# Reading the interface of a minibinder against a y4mF family regulator

The starting design was a helical minibinder of 93 residues, set against a y4mF family transcriptional regulator from Bacillaceae, possibly a single domain of it.

Target sequence: MNNDGRKHELVNQAIEDFGGLLQDYRRKYFLTLEDMASLVGCSASYIHRIEHGKRNPEIDFRIKVLTMGMNWSTERVYLFLEEVIYREQKRKAE

Starting binder: GMEEMLQMMKDIVPEPDPDKALEKMNDLVEAIKEAAEGSDSILLAILYRPFKRIGKELERLVKEGDLKKVVELAEDALEIFLDFKDMIEKAAQ

Structure prediction before any mutation:
Amino acid sequence: MNNDGRKHELVNQAIEDFGGLLQDYRRKYFLTLEDMASLVGCSASYIHRIEHGKRNPEIDFRIKVLTMGMNWSTERVYLFLEEVIYREQKRKAE
Amino acid sequence: GMEEMLQMMKDIVPEPDPDKALEKMNDLVEAIKEAAEGSDSILLAILYRPFKRIGKELERLVKEGDLKKVVELAEDALEIFLDFKDMIEKAAQ
Repeated sequence: MNNDGRKHELVNQAIEDFGGLLQDYRRKYFLTLEDMASLVGCSASYIHRIEHGKRNPEIDFRIKVLTMGMNWSTERVYLFLEEVIYREQKRKAE
Repeated sequence: GMEEMLQMMKDIVPEPDPDKALEKMNDLVEAIKEAAEGSDSILLAILYRPFKRIGKELERLVKEGDLKKVVELAEDALEIFLDFKDMIEKAAQ
């Protein structure tokens, strides 16, 4: 997979299916809910609820998970924020 | 340290003998365990726990003779190790 295609796909998933992105990463990295919760600084129960669509965390908490839990680079965080802003502007342009 | 453990991980990926690859992985897991026990770092503890699980999964794959998955897991383990090394180095800054 080329680097640009991978970056955009993960950014889109972080917006559209954050719970799925988190669960996929956690499983790939052999991390338990407790391990991920320790990285992020929250409860394992909260991680579980996010992964199963029972919680839709705000953008600031998503950034905390992406950086502290999933080691996203500053570049990828900027791409994530740009896409969030772009989609919000697109929605308003009706 | 981390550089020595990284070299241990790098030596696993090209290993053609699955039993030797497993032996090398077990050595790496033990080295990570010792590093984690000597430190208050949560990141070292979280490096150890997934690698212990990776070691058990590699053992299972070796016993089953699934050589393609042995290679894939070794490659995945290197990627995981590099990400945790990066996290640990960032936290030290």

The binder met the target with helices 3 and 4. Its Pro50, Arg53, Ile54, Glu57 and Leu73 surrounded Phe30 in a target loop, while Ile42, Ile46 and Arg49 lay along the target helix bearing Asp35, Ser38 and Leu39. Helix 4 also ran past target Lys28, Tyr29 and Asn71.

All structures and binding effects here are computed estimates that await experimental testing. Each step made substitutions in the parent sequence, meaning the best binder up to that point.

## Step 1: Arg53His + Glu79Gln

The predicted binding call for Arg53His + Glu79Gln was much weakened relative to the parent sequence. Arg53 had lain against target Phe30, hydrogen-bonded to its backbone and formed a salt bridge with target Asp35; Glu79 had paired with target Lys28. The variant had no reliable placement. Losing both charge pairs may have contributed, but their effects were not separated.

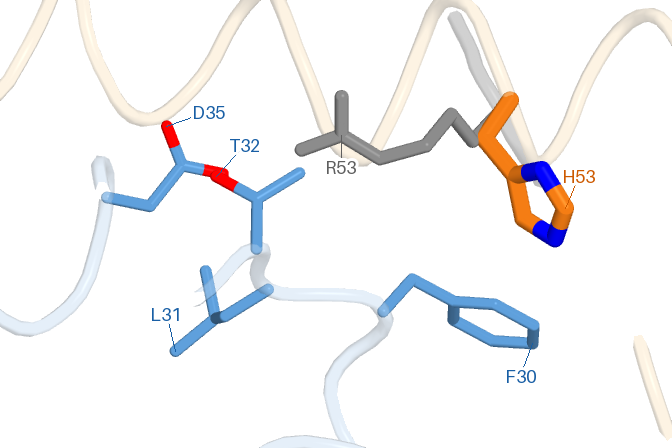
Arg53His near target Phe30, Leu31, Thr32 and Asp35, with the old side chain gray, the new one orange and target residues blue. In every panel, a dashed line is a polar contact in that particular model; some don't hold up in repeat predictions, and the text doesn't count them.

## Step 2: Arg49Lys + Arg53Lys + Ile80Tyr + Met87Ser

For the Arg49Lys + Arg53Lys + Ile80Tyr + Met87Ser variant, predicted binding strength shrank sharply, and the pose was uncertain. Both arginines had paired with target Asp35, and lysine keeps their charge without their broad hydrogen-bonding group. Ile80 had touched target Tyr29 and Met87 target Asn71, so a bulky ring and a short polar side chain could also have disturbed the fit.

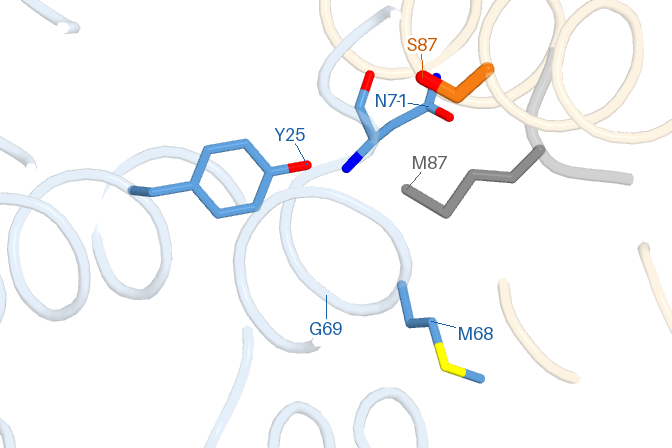
Met87Ser, laid onto the parent's pose, near target Tyr25, Met68, Gly69 and Asn71.

## Step 3: Arg49Lys + Glu79Asp + Asp83Phe + Phe84Glu

Far weaker binding was computed for Arg49Lys + Glu79Asp + Asp83Phe + Phe84Glu, with no trustworthy complex. The first two altered salt-bridge partners of target Asp35 and Lys28. Phenylalanine could not supply Asp83's side-chain hydrogen bond to target Tyr29, and glutamate put charge where Phe84 had grazed target Tyr29 and Leu31. Any of these might have mattered.

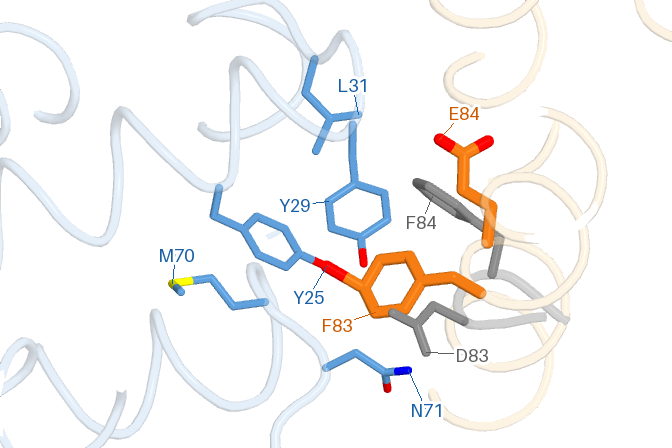
Asp83Phe and Phe84Glu near target Tyr25, Tyr29, Leu31, Met70 and Asn71.

## Step 4: Ile54Val + Glu79Asn

With Ile54Val + Glu79Asn in place, the target was predicted to be engaged worse than by the parent sequence. The smaller valine still met target Phe30, whereas the neutral asparagine lost the salt bridge to target Lys28 and found no lasting replacement.

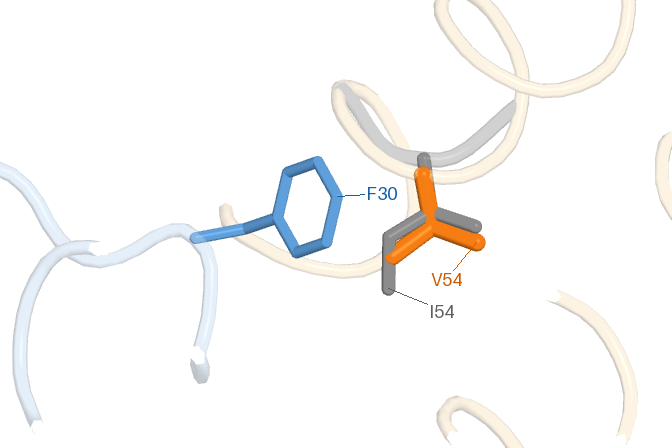
Ile54Val beside target Phe30.

## Step 5: Ile54Val

Once Ile54Val was made alone, the binder was expected to grip more loosely. Valine thus sufficed for a predicted loss without any change at position 79. It has one carbon fewer than isoleucine but still touched target Phe30, so the contacts did not explain the decline.

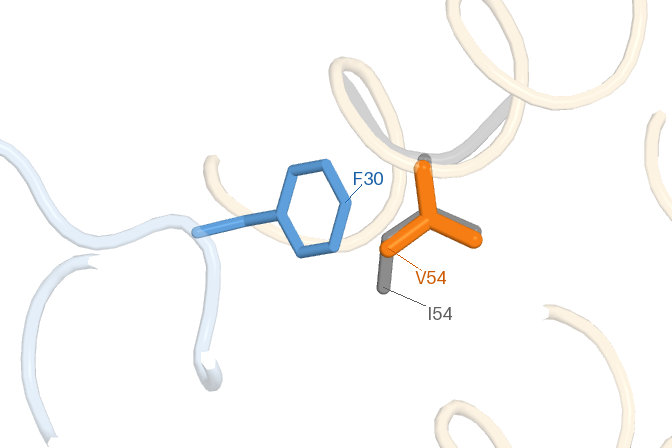
The single substitution Ile54Val next to target Phe30.

## Step 6: Arg53Gln

The computed call for Arg53Gln was greatly weakened binding, and the binder could not be placed with confidence. Glutamine can donate hydrogen bonds, but it is shorter and uncharged. This isolated change suggested that arginine's ability to span target Phe30 and Asp35 helped anchor the complex.

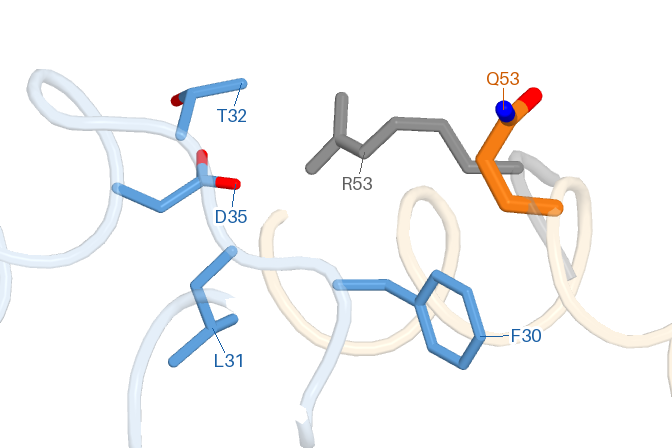
Arg53Gln near target Phe30, Leu31, Thr32 and Asp35.

## Step 7: Asp27Ala

For Asp27Ala, the predicted strength of binding persisted. Neither side chain at this helix 2 position made steady contact with the target, which probably explained why the charge was dispensable. The parent sequence was retained.

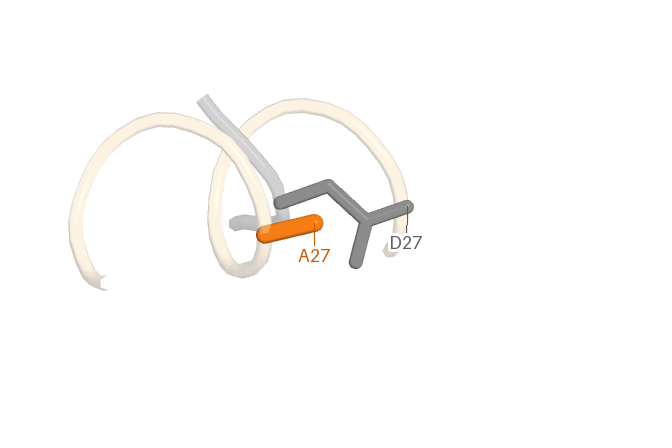
Asp27Ala, with no target residue close enough to be drawn.

## Step 8: Met87Leu

Much weaker binding was computed for Met87Leu, and no dependable pose emerged. Met87, on helix 4, had rested against Asn71 in a target loop. Leucine is also hydrophobic but is branched and less flexible, so the site appeared to care about shape.

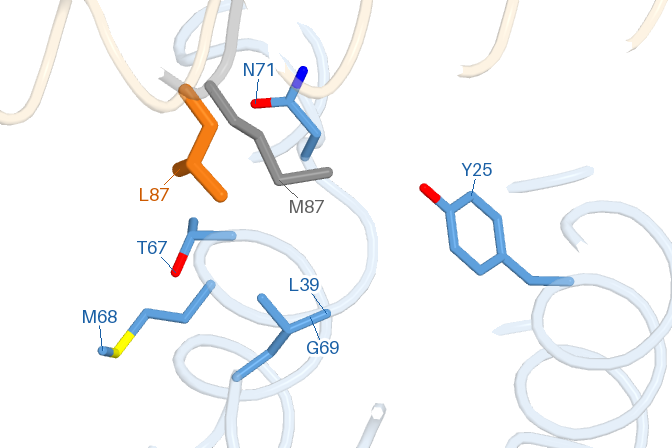
Met87Leu near target Tyr25, Leu39, Thr67, Met68, Gly69 and Asn71.

## Step 9: Glu79Leu

With Glu79Leu in place, modelled engagement was about as good as before. Leucine gave up the salt bridge to target Lys28 and made no stable contact of its own. That charge pair apparently contributed little, as is common where water competes for charged groups. The substitution was not kept.

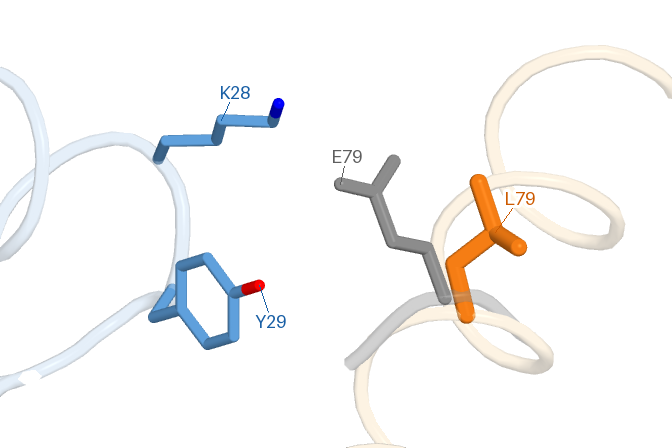
Glu79Leu near target Lys28 and Tyr29.

## Step 10: Arg53Lys + Glu79Tyr

Once Arg53Lys + Glu79Tyr was made, the predicted grip was far looser and the placement unresolved. Since the bridge to target Lys28 had seemed expendable, suspicion fell on lysine, which may not reproduce arginine's hold on target Phe30 and Asp35. A penalty from the bulky tyrosine could not be excluded.

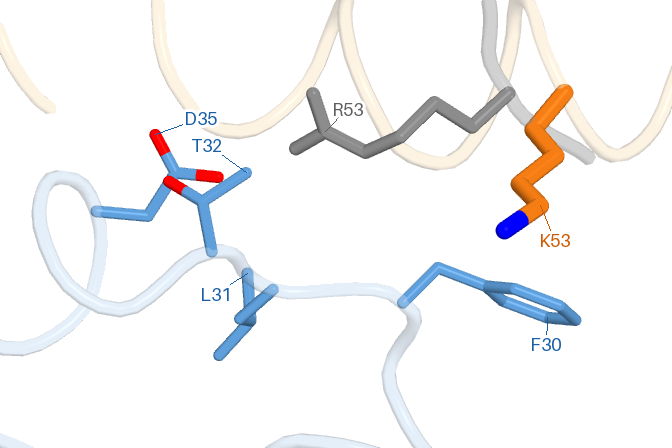
Arg53Lys near target Phe30, Leu31, Thr32 and Asp35.

## Step 11: Asp83Thr

The predicted call for Asp83Thr was improved binding. Threonine preserved aspartate's hydrogen bond and packing with target Tyr29 and also reached target Asn71. Elsewhere, Glu79 gained a hydrogen bond to target Tyr29, and Arg49 settled against target Asp35. A hydroxyl paired with a methyl group plausibly suited this partly polar, partly aromatic patch. This variant became the parent sequence.

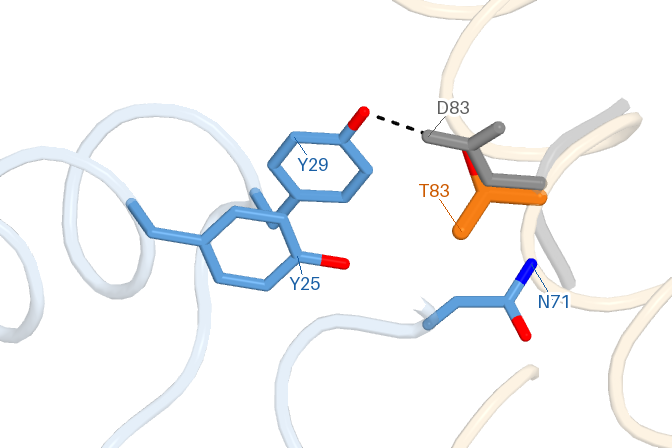
Asp83Thr near target Tyr25, Tyr29 and Asn71.

## Step 12: Ile42Met + Ile54Val

For Ile42Met + Ile54Val, predicted binding strength grew, and both were carried forward. Ile42 had by now only brushed target Ser38, and methionine made no steady contact; Val54 still met target Phe30. Leu47, Ile80 and Phe84 gained packing with target Leu39, Phe30 and Tyr29, respectively, while Arg49 lost its added packing with target Asp35.

The binder may have reseated itself. Valine alone had been unfavorable in an earlier parent, so the gain could have reflected methionine, the new background or the combination.

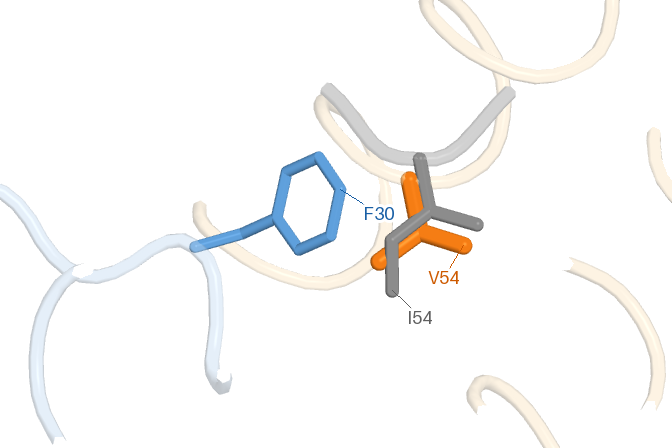
Ile54Val, from this pair of substitutions, beside target Phe30.

## Step 13: Val29Ile + Met42Lys + Leu47Met + Pro50Val

Tighter binding was computed for Val29Ile + Met42Lys + Leu47Met + Pro50Val, and all four entered the parent sequence. Binder position 29 stayed off the interface, Lys42 skimmed target Ser38, and Met47 lost leucine's contact with target Leu39. Ile46 shifted from target Ser38 to Asp35, and Phe84 no longer rested against target Tyr29.

Val50 kept proline's contacts with target Phe30 and Leu31. Removing proline restores a backbone hydrogen-bond donor and might have steadied helix 3, but no substitution could be credited individually.

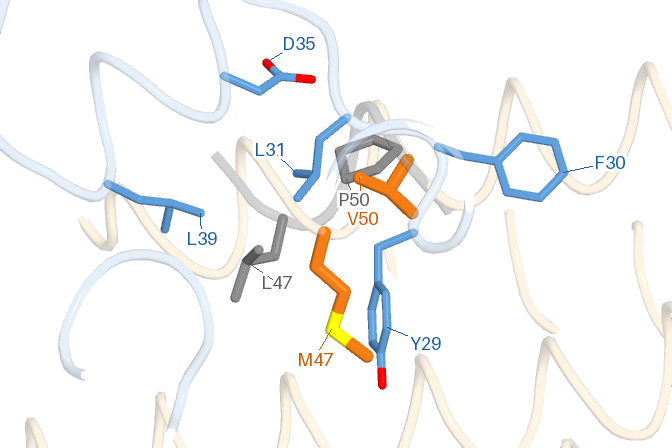
Pro50Val and Leu47Met near target Tyr29, Phe30, Leu31, Asp35 and Leu39.

## Step 14: Arg53Tyr + Val54Leu + Asp86Ser + Met87Val

With Arg53Tyr + Val54Leu + Asp86Ser + Met87Val in place, predicted engagement was far worse, with no convincing pose. The first two changed neighbors of target Phe30 and removed a charge facing target Asp35. The others shortened side chains that had hydrogen-bonded to or touched target Asn71. Positions 53 and 87, each sensitive alone, were the likeliest causes.

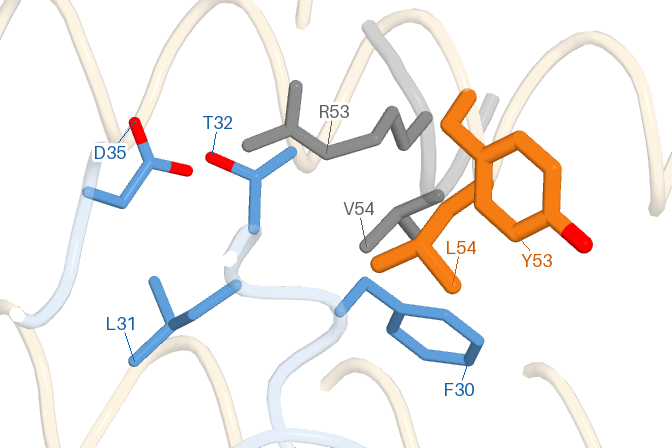
Arg53Tyr and Val54Leu near target Phe30, Leu31, Thr32 and Asp35.

## Step 15: Val54Ala

Once Val54Ala was made, the binder was expected to grip about as tightly as the parent sequence. Even alanine's methyl group reached target Phe30, suggesting that bulk here mattered little in this background. Valine was retained.

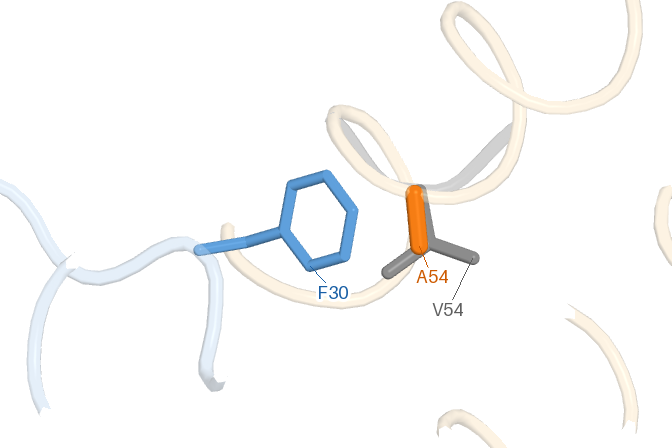
Val54Ala beside target Phe30.

## Step 16: Glu57Ile + Glu79Ile

The computed call for Glu57Ile + Glu79Ile was essentially unchanged binding. Ile57 maintained contact with target Phe30. Ile79 lost both the bridge to target Lys28 and the hydrogen bond to target Tyr29, only grazing that ring. Neither charge seemed essential, though offsetting effects were possible. The pair was not adopted.

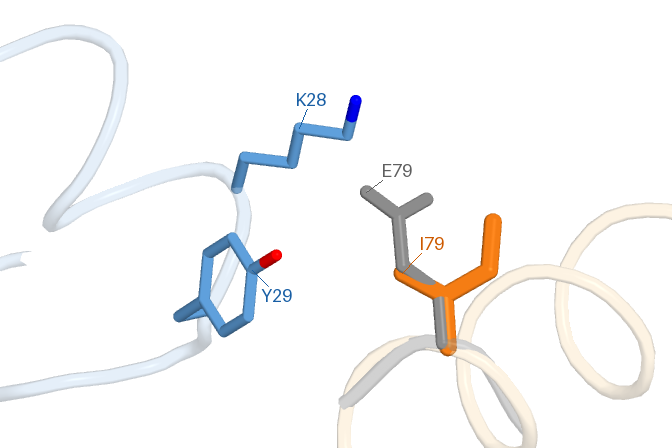
Glu79Ile near target Lys28 and Tyr29.

## Step 17: Glu57Arg

For Glu57Arg, predicted binding strength held roughly steady despite the charge reversal. Both side chains leaned on target Phe30, presumably through their carbon stems, which would make the terminal charge unimportant. Glutamate stayed.

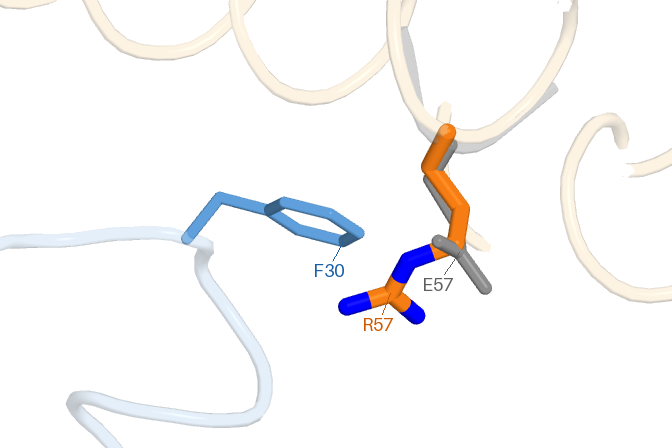
Glu57Arg beside target Phe30.

## Step 18: Lys42Gly + Ile46Tyr + Ile80Val + Lys90Met

Far weaker binding was computed for Lys42Gly + Ile46Tyr + Ile80Val + Lys90Met, and the arrangement was doubtful. Glycine, near target Ser38, might have loosened helix 3, and tyrosine might have crowded Ile46's place against target Asp35 and Leu39. Valine trimmed the side chain meeting target Tyr29 and Phe30, while methionine could not replace Lys90's hydrogen bond to target Asn71. The cause remained unassigned.

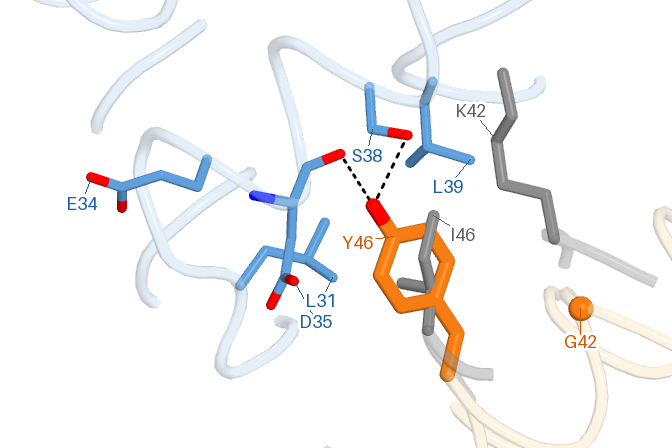
Ile46Tyr and Lys42Gly near target Leu31, Glu34, Asp35, Ser38 and Leu39.

## Step 19: Arg53Gln + Val54Lys

With Arg53Gln + Val54Lys in place, the target was predicted to be engaged far worse, again without a secure pose. Glutamine removed a charge partner of target Asp35, and lysine put charge where valine had met target Phe30. Arg53Gln alone had caused a similar predicted loss, so lysine's share was unknown.

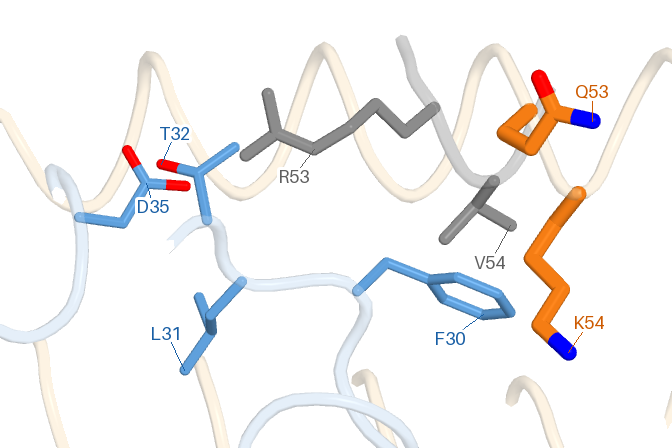
Arg53Gln and Val54Lys near target Phe30, Leu31, Thr32 and Asp35.

## What this target wants from a binder

The best design came from step 13, with a confidently modelled interface and far better predicted binding than the start. Its net substitutions were Val29Ile + Ile42Lys + Leu47Met + Pro50Val + Ile54Val + Asp83Thr.

Final binder: GMEEMLQMMKDIVPEPDPDKALEKMNDLIEAIKEAAEGSDSKLLAIMYRVFKRVGKELERLVKEGDLKKVVELAEDALEIFLTFKDMIEKAAQ

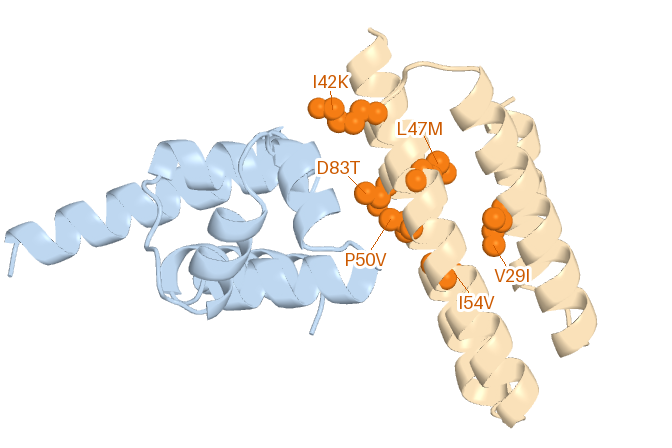
The final complex, with the target pale blue, the binder pale orange and side chains differing from the start as orange spheres.

On helix 3, the predictions favored arginine at position 53, linking target Phe30 to Asp35, with Arg49 as a second salt-bridge partner. Nonpolar Val50, Val54, Leu73 and Ile80 surrounded target Phe30, and Ile46 covered target Leu39, although only position 54 among these was varied alone, and its preference appeared to depend on the background.

On helix 4, the predictions favored threonine at 83, a small hydrogen-bonding side chain between target Tyr29 and Asn71, and flexible methionine at 87. Asp86 and Lys90 hydrogen-bonded to target Asn71, but their separate worth was untested. Positions 27, 57 and 79 tolerated quite different chemistry. The clearest changes to avoid were replacements of Arg53 or Met87: every variant containing one, however conservative it looked, was predicted to bind far more weakly.